# Fitting a minibinder to an Imm-5-like protein

The binding site on this Imm-5-like domain-containing protein from Erysipelotrichaceae posed a mixed chemical problem: lysines and arginines lay alongside nonpolar and aromatic side chains. Burying nonpolar surface is generally favorable, but a charged or polar group that gives up its water needs a new partner in return.

Target sequence: MAKLRKMLGDVNGQECMDMMHLIDTQSKETLAAWALSYVKEYYTKIYTSSCLNETMNMVKCCLEKEITVKELKPYLKTARDDVKTINDPVDVAASRAIATACAILQTPSNALGFLFYGAAATAYHEAGTEAEQAVYEEYGRNEFCRAYRSLKQVAIENEEHPVNIKWRC

Starting binder, 66 residues long: QEELDEDEIEQAEDFADDVVDNAFGEDDDGGESEAEKEAWKKFLKSLIRSGKLKNYFFDALRILSN

Predicted starting complex, target first:
């Protein structure tokens, strides 16, 4: 049985494609603010750390123009490196979800990428680690649907500077 | 202007490691499986560093999911 230790979701699935299309309509600032609120609502309850909490605070400061993206980058690197010290796979998935979401201002495609990790963390948190694979696949689909509905609620019509992501190379 | 800086490259490489680990699972630990995992990791990182994967996250996921 394949083990989905850190990531769930189907990059070719309709739910993921719908997220890609919605993300493309939004600016990186809208996406980063959305994702920050999203991880605080759904993923920090699974796992967080003082390092991740500090990084999330610095993303907020960056969104409020108190620091630049250049000043944010060291915090993003520290969070990414700190995740490598975690042993519990559920905690790793949650930590990578949060750290990846924090990197959206640097790399806007992270607005999709963090959900693969978050889907895994959510599935394990809610269904445990011994459920059938079909249960985890359904959690993966549901997480991308939940994220779509969440982003849709805050999405701005006719953004002046939507992201220009080339999802296929 | 579309070139990734070193921090973005490092994130991409970490993501590629996770994608490969996810595709092969950690319970399938034979020496042959581990060698294949390492080969895939090196291949994806080579593509990232050469600039051939600009959206490496999603290209890597699609390659391994097909």
């Amino acid at each position: 049985m394949a083990k989905l230790r850190k990531m769930l979701g189907d990059v070719n699935g309709q739910e993921c494609m719908d997220m890609m299309h919605l993300i493309d309509t939004q600016s990186k600032e809208t996406l980063a603010a959305w994702a920050l609120s999203y991880v605080k609502e759904y993923y920090t309850k699974i796992y967080t750390s003082s390092c991740l909490n500090e990084t999330m605070n610095m993303v907020k400061c960056c969104l409020e123009k108190e620091i630049t993206v250049k000043e944010l980058k060291p915090y993003l690197k520290t969070a990414r490196d700190d995740v490598k010290t975690i042993n519990d796979p559920v905690d790793v998935a949650a930590s990578r979800a949060i750290a990846t979401a924090c990197a959206i201002l640097q790399t806007p495609s992270n607005a999709l990428g963090f959900l693969f990790y978050g889907a895994a963390a959510t599935a394990y948190h809610e269904a445990g680690t011994e459920a059938e694979q079909a249960v985890y696949e359904e959690y993966g689909r549901n997480e991308f649907c939940r994220a779509y509905r969440s982003l849709k609620q805050v999405a701005i019509e006719n953004e002046e500077h939507p992201v220009n992501i080339k999802w296929r190379c | 202007q579309e070139e990734l800086d070193e921090d973005e490259i490092e994130q991409a490489e970490d993501f590629a490691d996770d994608v490969v680990d996810n595709a092969f699972g950690e319970d399938d630990d034979g020496g042959e499986s581990e060698a294949e995992k390492e080969a895939w990791k090196k291949f994806l990182k080579s593509l990232i560093r050469s600039g051939k994967l600009k959206n490496y996250f999603f290209d890597a996921l699609r390659i391994l999911s097909n």

All structures and binding outcomes described here were computed, and none was measured experimentally. Each trial altered the baseline, meaning the best design up to that point, and was compared with it.

## 1. F15T/F57L

The binder's F15, in helix 1, rested against target M7 and Y117, while its F57, in helix 3, lay against target N110. From what the model said, F15T/F57L likely had no effect on binding.

T15 only grazed target Y117, and L57 settled against target G113 and F116. Either both rings were dispensable or one substitution offset the other. The starting design remained the baseline.

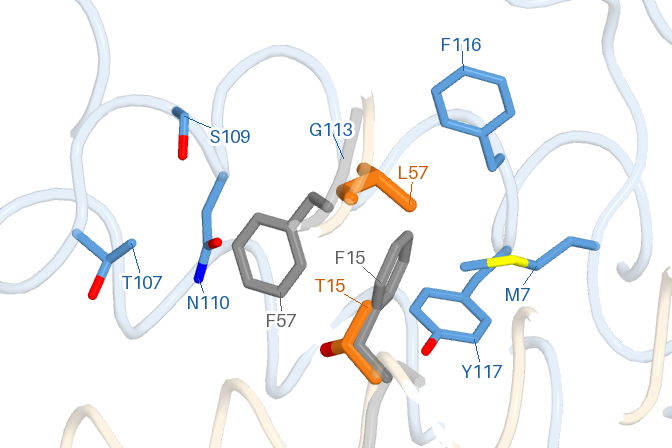
F15T/F57L near target M7, N110, G113, F116 and Y117, with old side chains in gray, new ones in orange and target residues in blue. Throughout, dashed lines are the polar contacts of just the one model drawn; the discussion ignores those that don't recur across predictions.

## 2. K54R

K54, in a binder loop, made only glancing contact with target C169. Our model estimated that K54R did not change binding.

The arginine packed against C169 but placed its positive charge near target K166, so better packing may have been balanced by repulsion. The lysine was retained.

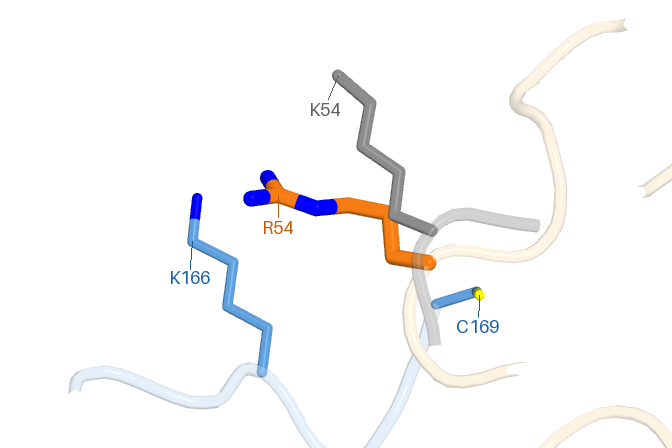
K54R beside target K166 and C169.

## 3. Q11H

On binder helix 1, Q11 leaned on target R80 and hydrogen-bonded to target N110. With Q11H, the binder was expected to bind about as tightly.

Histidine preserved the R80 contact and lost the hydrogen bond, suggesting that this bond contributed little on balance. The baseline was unchanged.

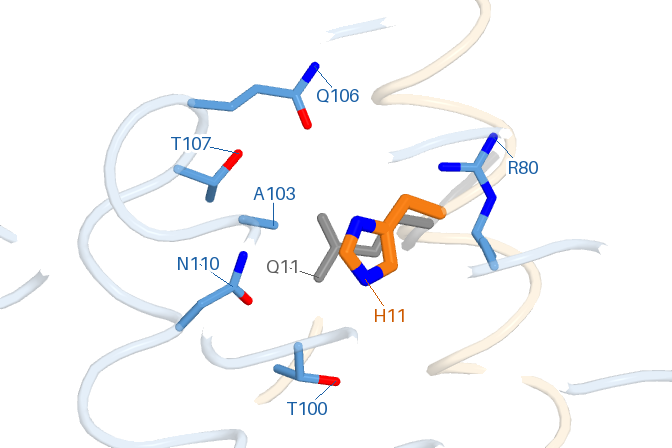
Q11H among target R80, Q106, T107 and N110.

## 4. S65N

S65, near the end of binder helix 3, formed a hydrogen bond with target N12. From what the model said, S65N likely made no difference to binding.

The asparagine merely brushed target V11 and N12. The same bond had vanished without apparent cost in the preceding trials, so it was probably a minor contributor. S65N was not kept.

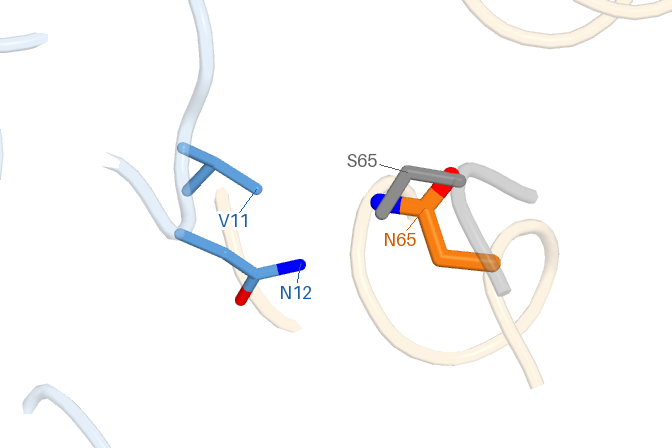
S65N beside target V11 and N12.

## 5. N22D

The binder's N22, in helix 1, lay against target M7. Our model estimated that N22D greatly boosted binding.

D22 packed against target R5 and K6 and hydrogen-bonded to the backbone of target K6 and M7. Aspartate is nearly the same size as asparagine, but it is negatively charged and both its side-chain oxygens accept hydrogen bonds. That charge plausibly suited the target's basic N-terminal stretch, even without a direct salt bridge. N22D entered the baseline.

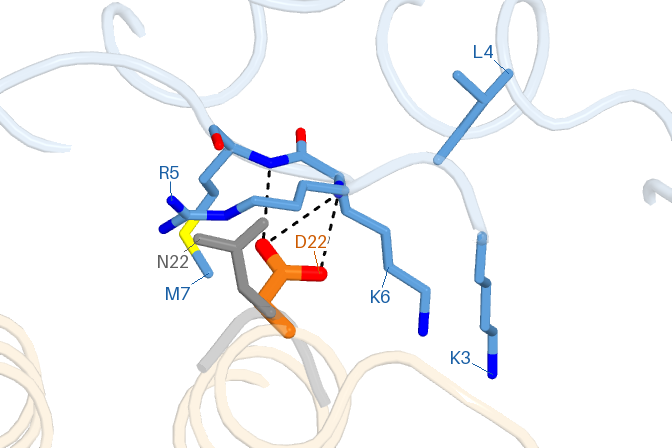
N22D alongside target residues K3 through M7.

## 6. D5W

D5, in the loop before binder helix 1, formed a salt bridge with target K73. With D5W, the binder was expected to bind far less tightly.

The model could not settle on a reliable bound arrangement, leaving no new contacts to interpret. Trading a charge pair for a bulky ring may have been responsible, but that remained a guess. The baseline kept D5.

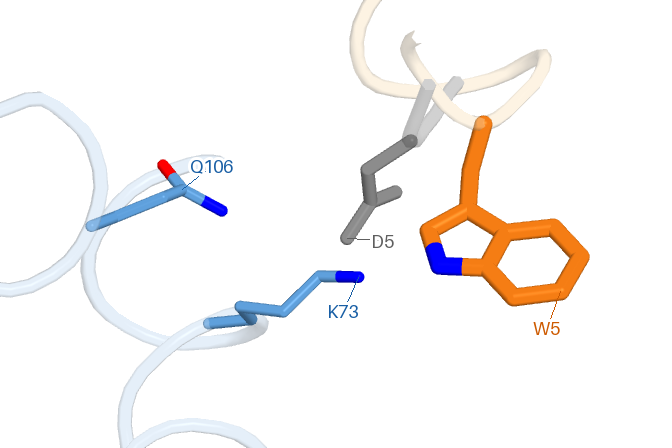
D5W with target K73 and Q106.

## 7. F15E/D22N

In this baseline, binder F15 touched target T100 and Y117, while binder D22 lay against target R5 and K6 and bonded to the backbone of K6 and M7. From what the model said, F15E/D22N likely diminished binding.

E15 scarcely reached the target, whereas N22 still made both backbone hydrogen bonds. This hinted that aspartate's earlier advantage lay in its charge more than in the mere presence of those bonds. Reversing N22D could by itself explain the decline, so the effect of F15E was unresolved. Neither substitution was kept.

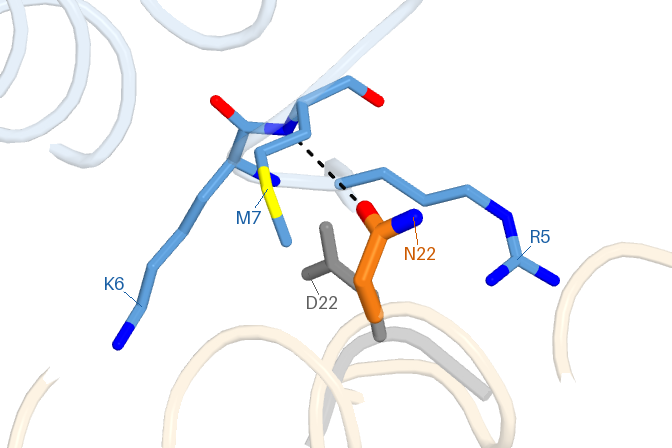
D22N next to target R5, K6 and M7.

## 8. D18T

D18, on binder helix 1, formed salt bridges with target K6 and R96, hydrogen-bonded to target Y117, and packed against K6 and Y117. Our model estimated that D18T sharply diminished binding.

Threonine touched target K6 and M7 and hydrogen-bonded to R96, but a neutral side chain could not replace the salt bridges. The bridges from binder D14 to target R80 and from binder D21 to target K6 also disappeared. D18 therefore seemed to anchor a wider network of charges, and it stayed.

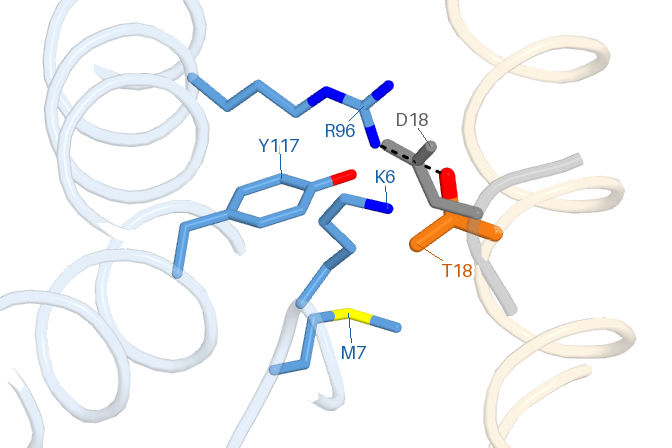
D18T among target K6, M7, R96 and Y117.

## 9. D14Q/D18W

Binder D14 formed salt bridges with target R80 and K84, though it sat near the target's acidic D81. One helical turn away, binder D18 engaged target K6, R96 and Y117. With D14Q/D18W, the binder was expected to bind much less tightly.

Q14 rested on R80, and W18 on R96 and Y117, but the salt bridges at both positions were gone and the binder shifted on the target. Lost charge and added bulk were both plausible causes, and the contributions of the two substitutions could not be separated. The pair was discarded.

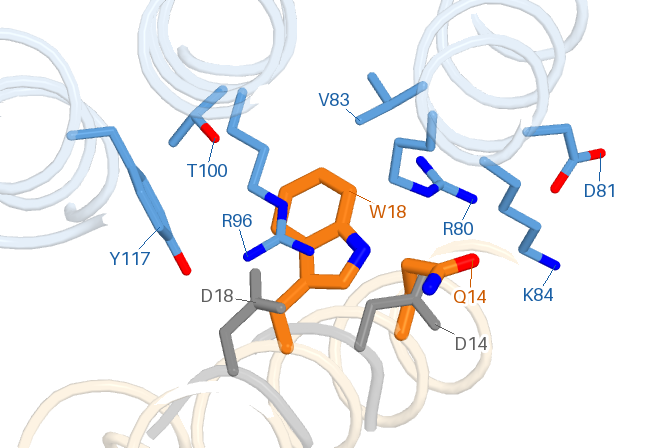
D14Q/D18W with target R80, D81, K84, R96 and Y117.

## 10. D18S

Serine was placed at binder position 18, where aspartate paired with target K6 and R96 and bonded to target Y117. From what the model said, D18S likely weakened binding.

S18 kept the Y117 hydrogen bond and touched target M7, but made no salt bridge. The penalty was smaller than with threonine, perhaps because an unbranched side chain fitted more easily. Every variant lacking D18 had fared worse, which pointed to the carboxylate as the important feature. The baseline stood.

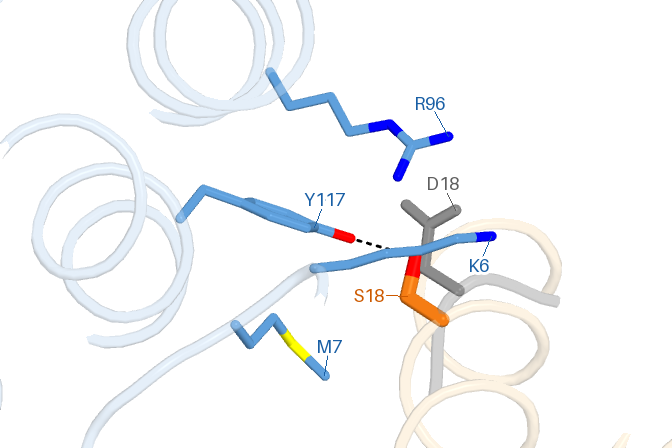
D18S among target K6, M7, R96 and Y117.

## 11. G25A/A60I

Neither G25, in the loop after binder helix 1, nor A60, in binder helix 3, had a persistent contact with the target. Our model estimated that G25A/A60I boosted binding.

The backbone of A25 hydrogen-bonded to the backbone of target K3, while I60 stayed out of the interface. Elsewhere, binder Y56 gained contacts with target T107 and N110. Alanine may have steadied the loop, since it allows fewer conformations than glycine, or isoleucine may have improved packing within the binder. Neither was tested alone, and both joined the baseline.

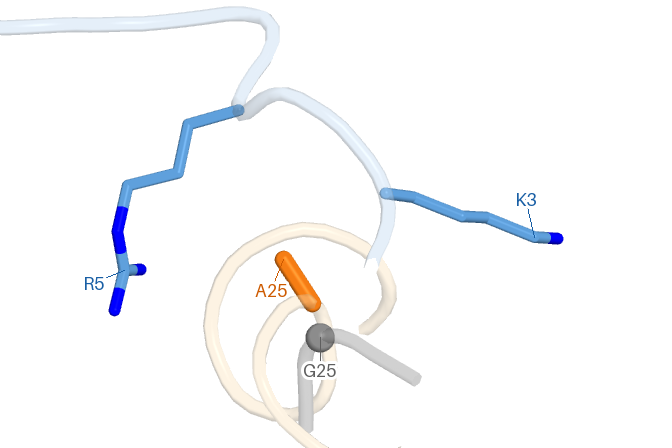
G25A beside target K3 and R5.

## 12. D21Y

D21, on binder helix 1, made a salt bridge with target K6. With D21Y, the binder was expected to bind about as tightly as before.

The tyrosine lay against target K3 and K6. An aromatic ring can pack on the hydrocarbon portion of lysine, which may have compensated for the lost charge pair. D21Y was not carried forward.

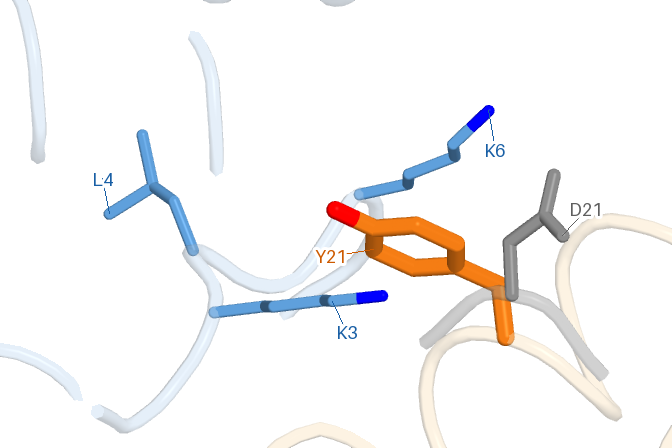
D21Y near target K3, L4 and K6.

## 13. D29E

The binder's loop residue D29 had no lasting partner on the target. From what the model said, D29E likely had no effect on binding.

Glutamate carried the same charge slightly farther out and still found no partner, consistent with a position outside the interface. D29 was retained.

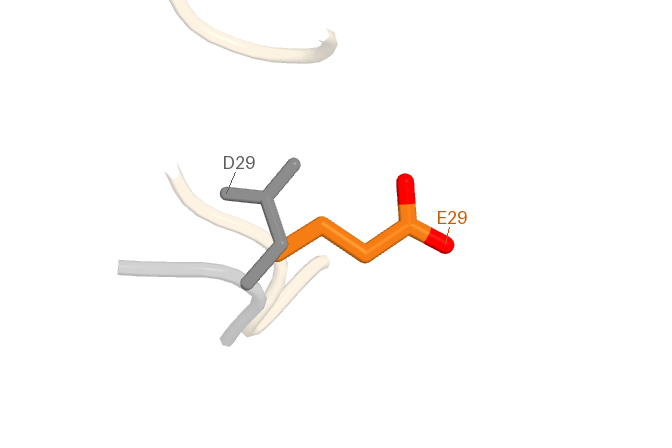
D29E, with no target residue near enough to be shown.

## 14. Y56P

Y56, at the start of binder helix 3, packed against target T107 and hydrogen-bonded to target N110. Our model estimated that Y56P strengthened binding.

Proline made no steady contact of its own, but the interface adjusted around it. Among other changes, binder N55 regained a hydrogen bond to the backbone of target K166, and binder F57 reached target M7. Proline disrupts the middle of a helix yet often fits its first turn, so it may have helped by holding its neighbors in place. Y56P became part of the baseline.

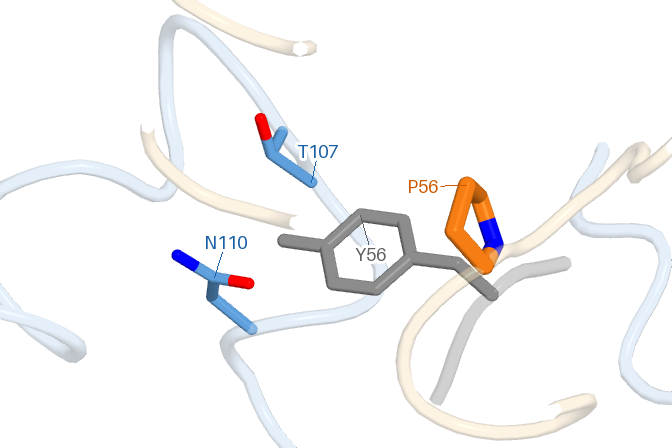
Y56P with target T107 and N110.

## 15. E36K/L64M

The binder's E36, in helix 2, and L64, in helix 3, both lacked consistent contact with the target. With E36K/L64M, the binder was expected to bind essentially as tightly.

Neither new side chain engaged the target, which probably explained why even a charge reversal was tolerated. The baseline did not change.

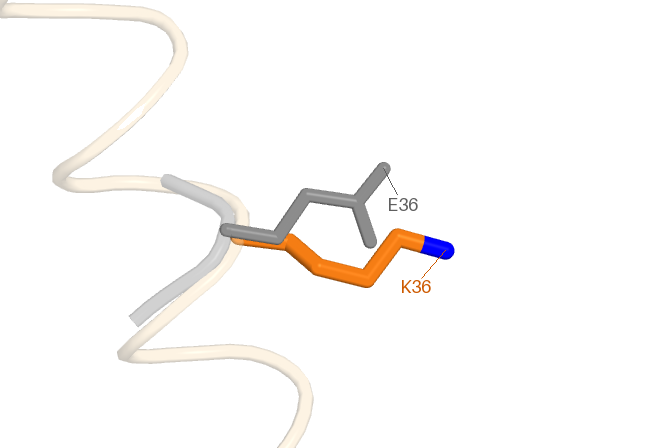
E36K, with no target residue close enough to draw.

## 16. E36K

E36K was next tried alone, again replacing a binder glutamate that lay outside the interface. From what the model said, it likely left binding unchanged.

K36 found no target partner. Binder K37 was no longer close to the like-charged target K3, but this brought no evident benefit. The result also argued against two opposing effects having canceled in the previous trial. E36 stayed.

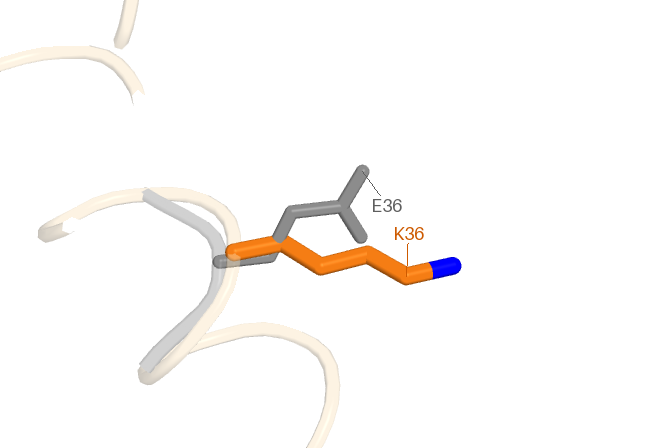
E36K as a single substitution, with no target residue in range.

## 17. D29E

D29E was repeated on the baseline that now contained P56, where binder D29 still had no regular target contact. Our model estimated that it did not change binding.

E29 again formed no stable interaction, suggesting that side-chain length mattered little here in either background. It was not adopted.

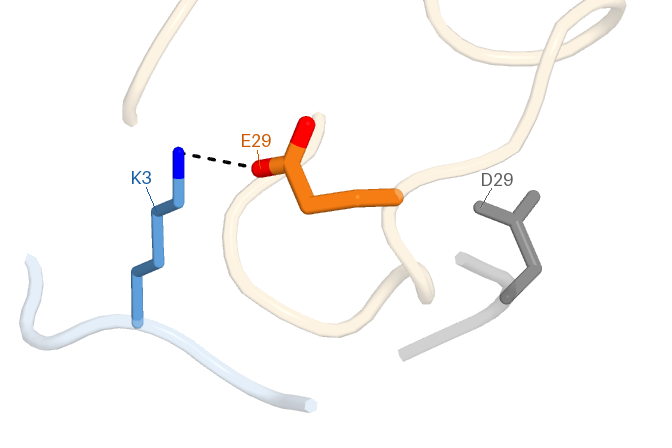
D29E and target K3, with the old binder superimposed on the new pose.

## 18. D27E

The binder's loop residue D27 had formed a salt bridge with target K3 in the starting design, but had no steady contact in this baseline. With D27E, the binder was expected to bind about as tightly.

The longer side chain did not restore that bridge. Binder E8 gained a hydrogen bond to target T107 and binder A25 packed against target K3, apparently to little effect. The baseline was retained.

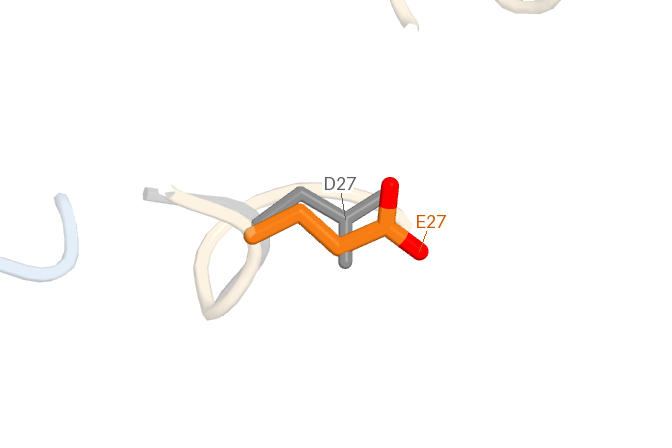
D27E, with no target residue near enough to appear.

## The final design and what the predictions favored

The best design carried N22D/G25A/Y56P/A60I. It was predicted to bind far better than the starting design, and its interface was modeled with confidence.

Final sequence: QEELDEDEIEQAEDFADDVVDDAFAEDDDGGESEAEKEAWKKFLKSLIRSGKLKNPFFDILRILSN

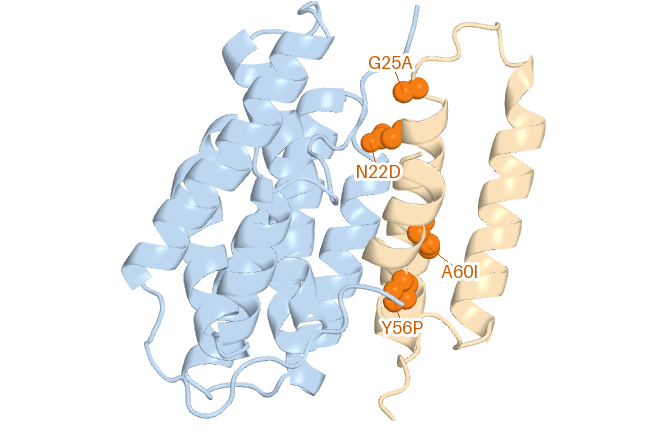
The final complex, with the target in pale blue, the binder in pale orange and side chains that differ from the start as orange spheres.

Above all, the predictions favored an acidic face on binder helix 1. The clearest preferences were for aspartate at position 18, reaching target K6, R96 and Y117, and at position 22, against the backbone of the target's basic N-terminal stretch. Binder D5, E10 and D14 extended the charge pairing to target K73, K77, R80 and K84, although E10 was never varied and D14 never alone.

On helix 3, binder F57, F58 and L61 covered a nonpolar patch that included target M7, V11, L112, F116 and W167. Hydrophobic side chains appeared to suit these positions, though only position 57 was varied, accepting leucine alongside F15T. The predictions also favored proline at binder position 56 and the combination of A25 with I60, possibly because they shaped the binder itself.

The changes to avoid were neutral residues at binder positions 18 and 22 and tryptophan in place of D5. The substitutions tried at binder positions 11, 21, 27, 29, 36, 54, 64 and 65 made little predicted difference, so these looked like the safer places to vary while preserving the acidic anchors and the nonpolar patch.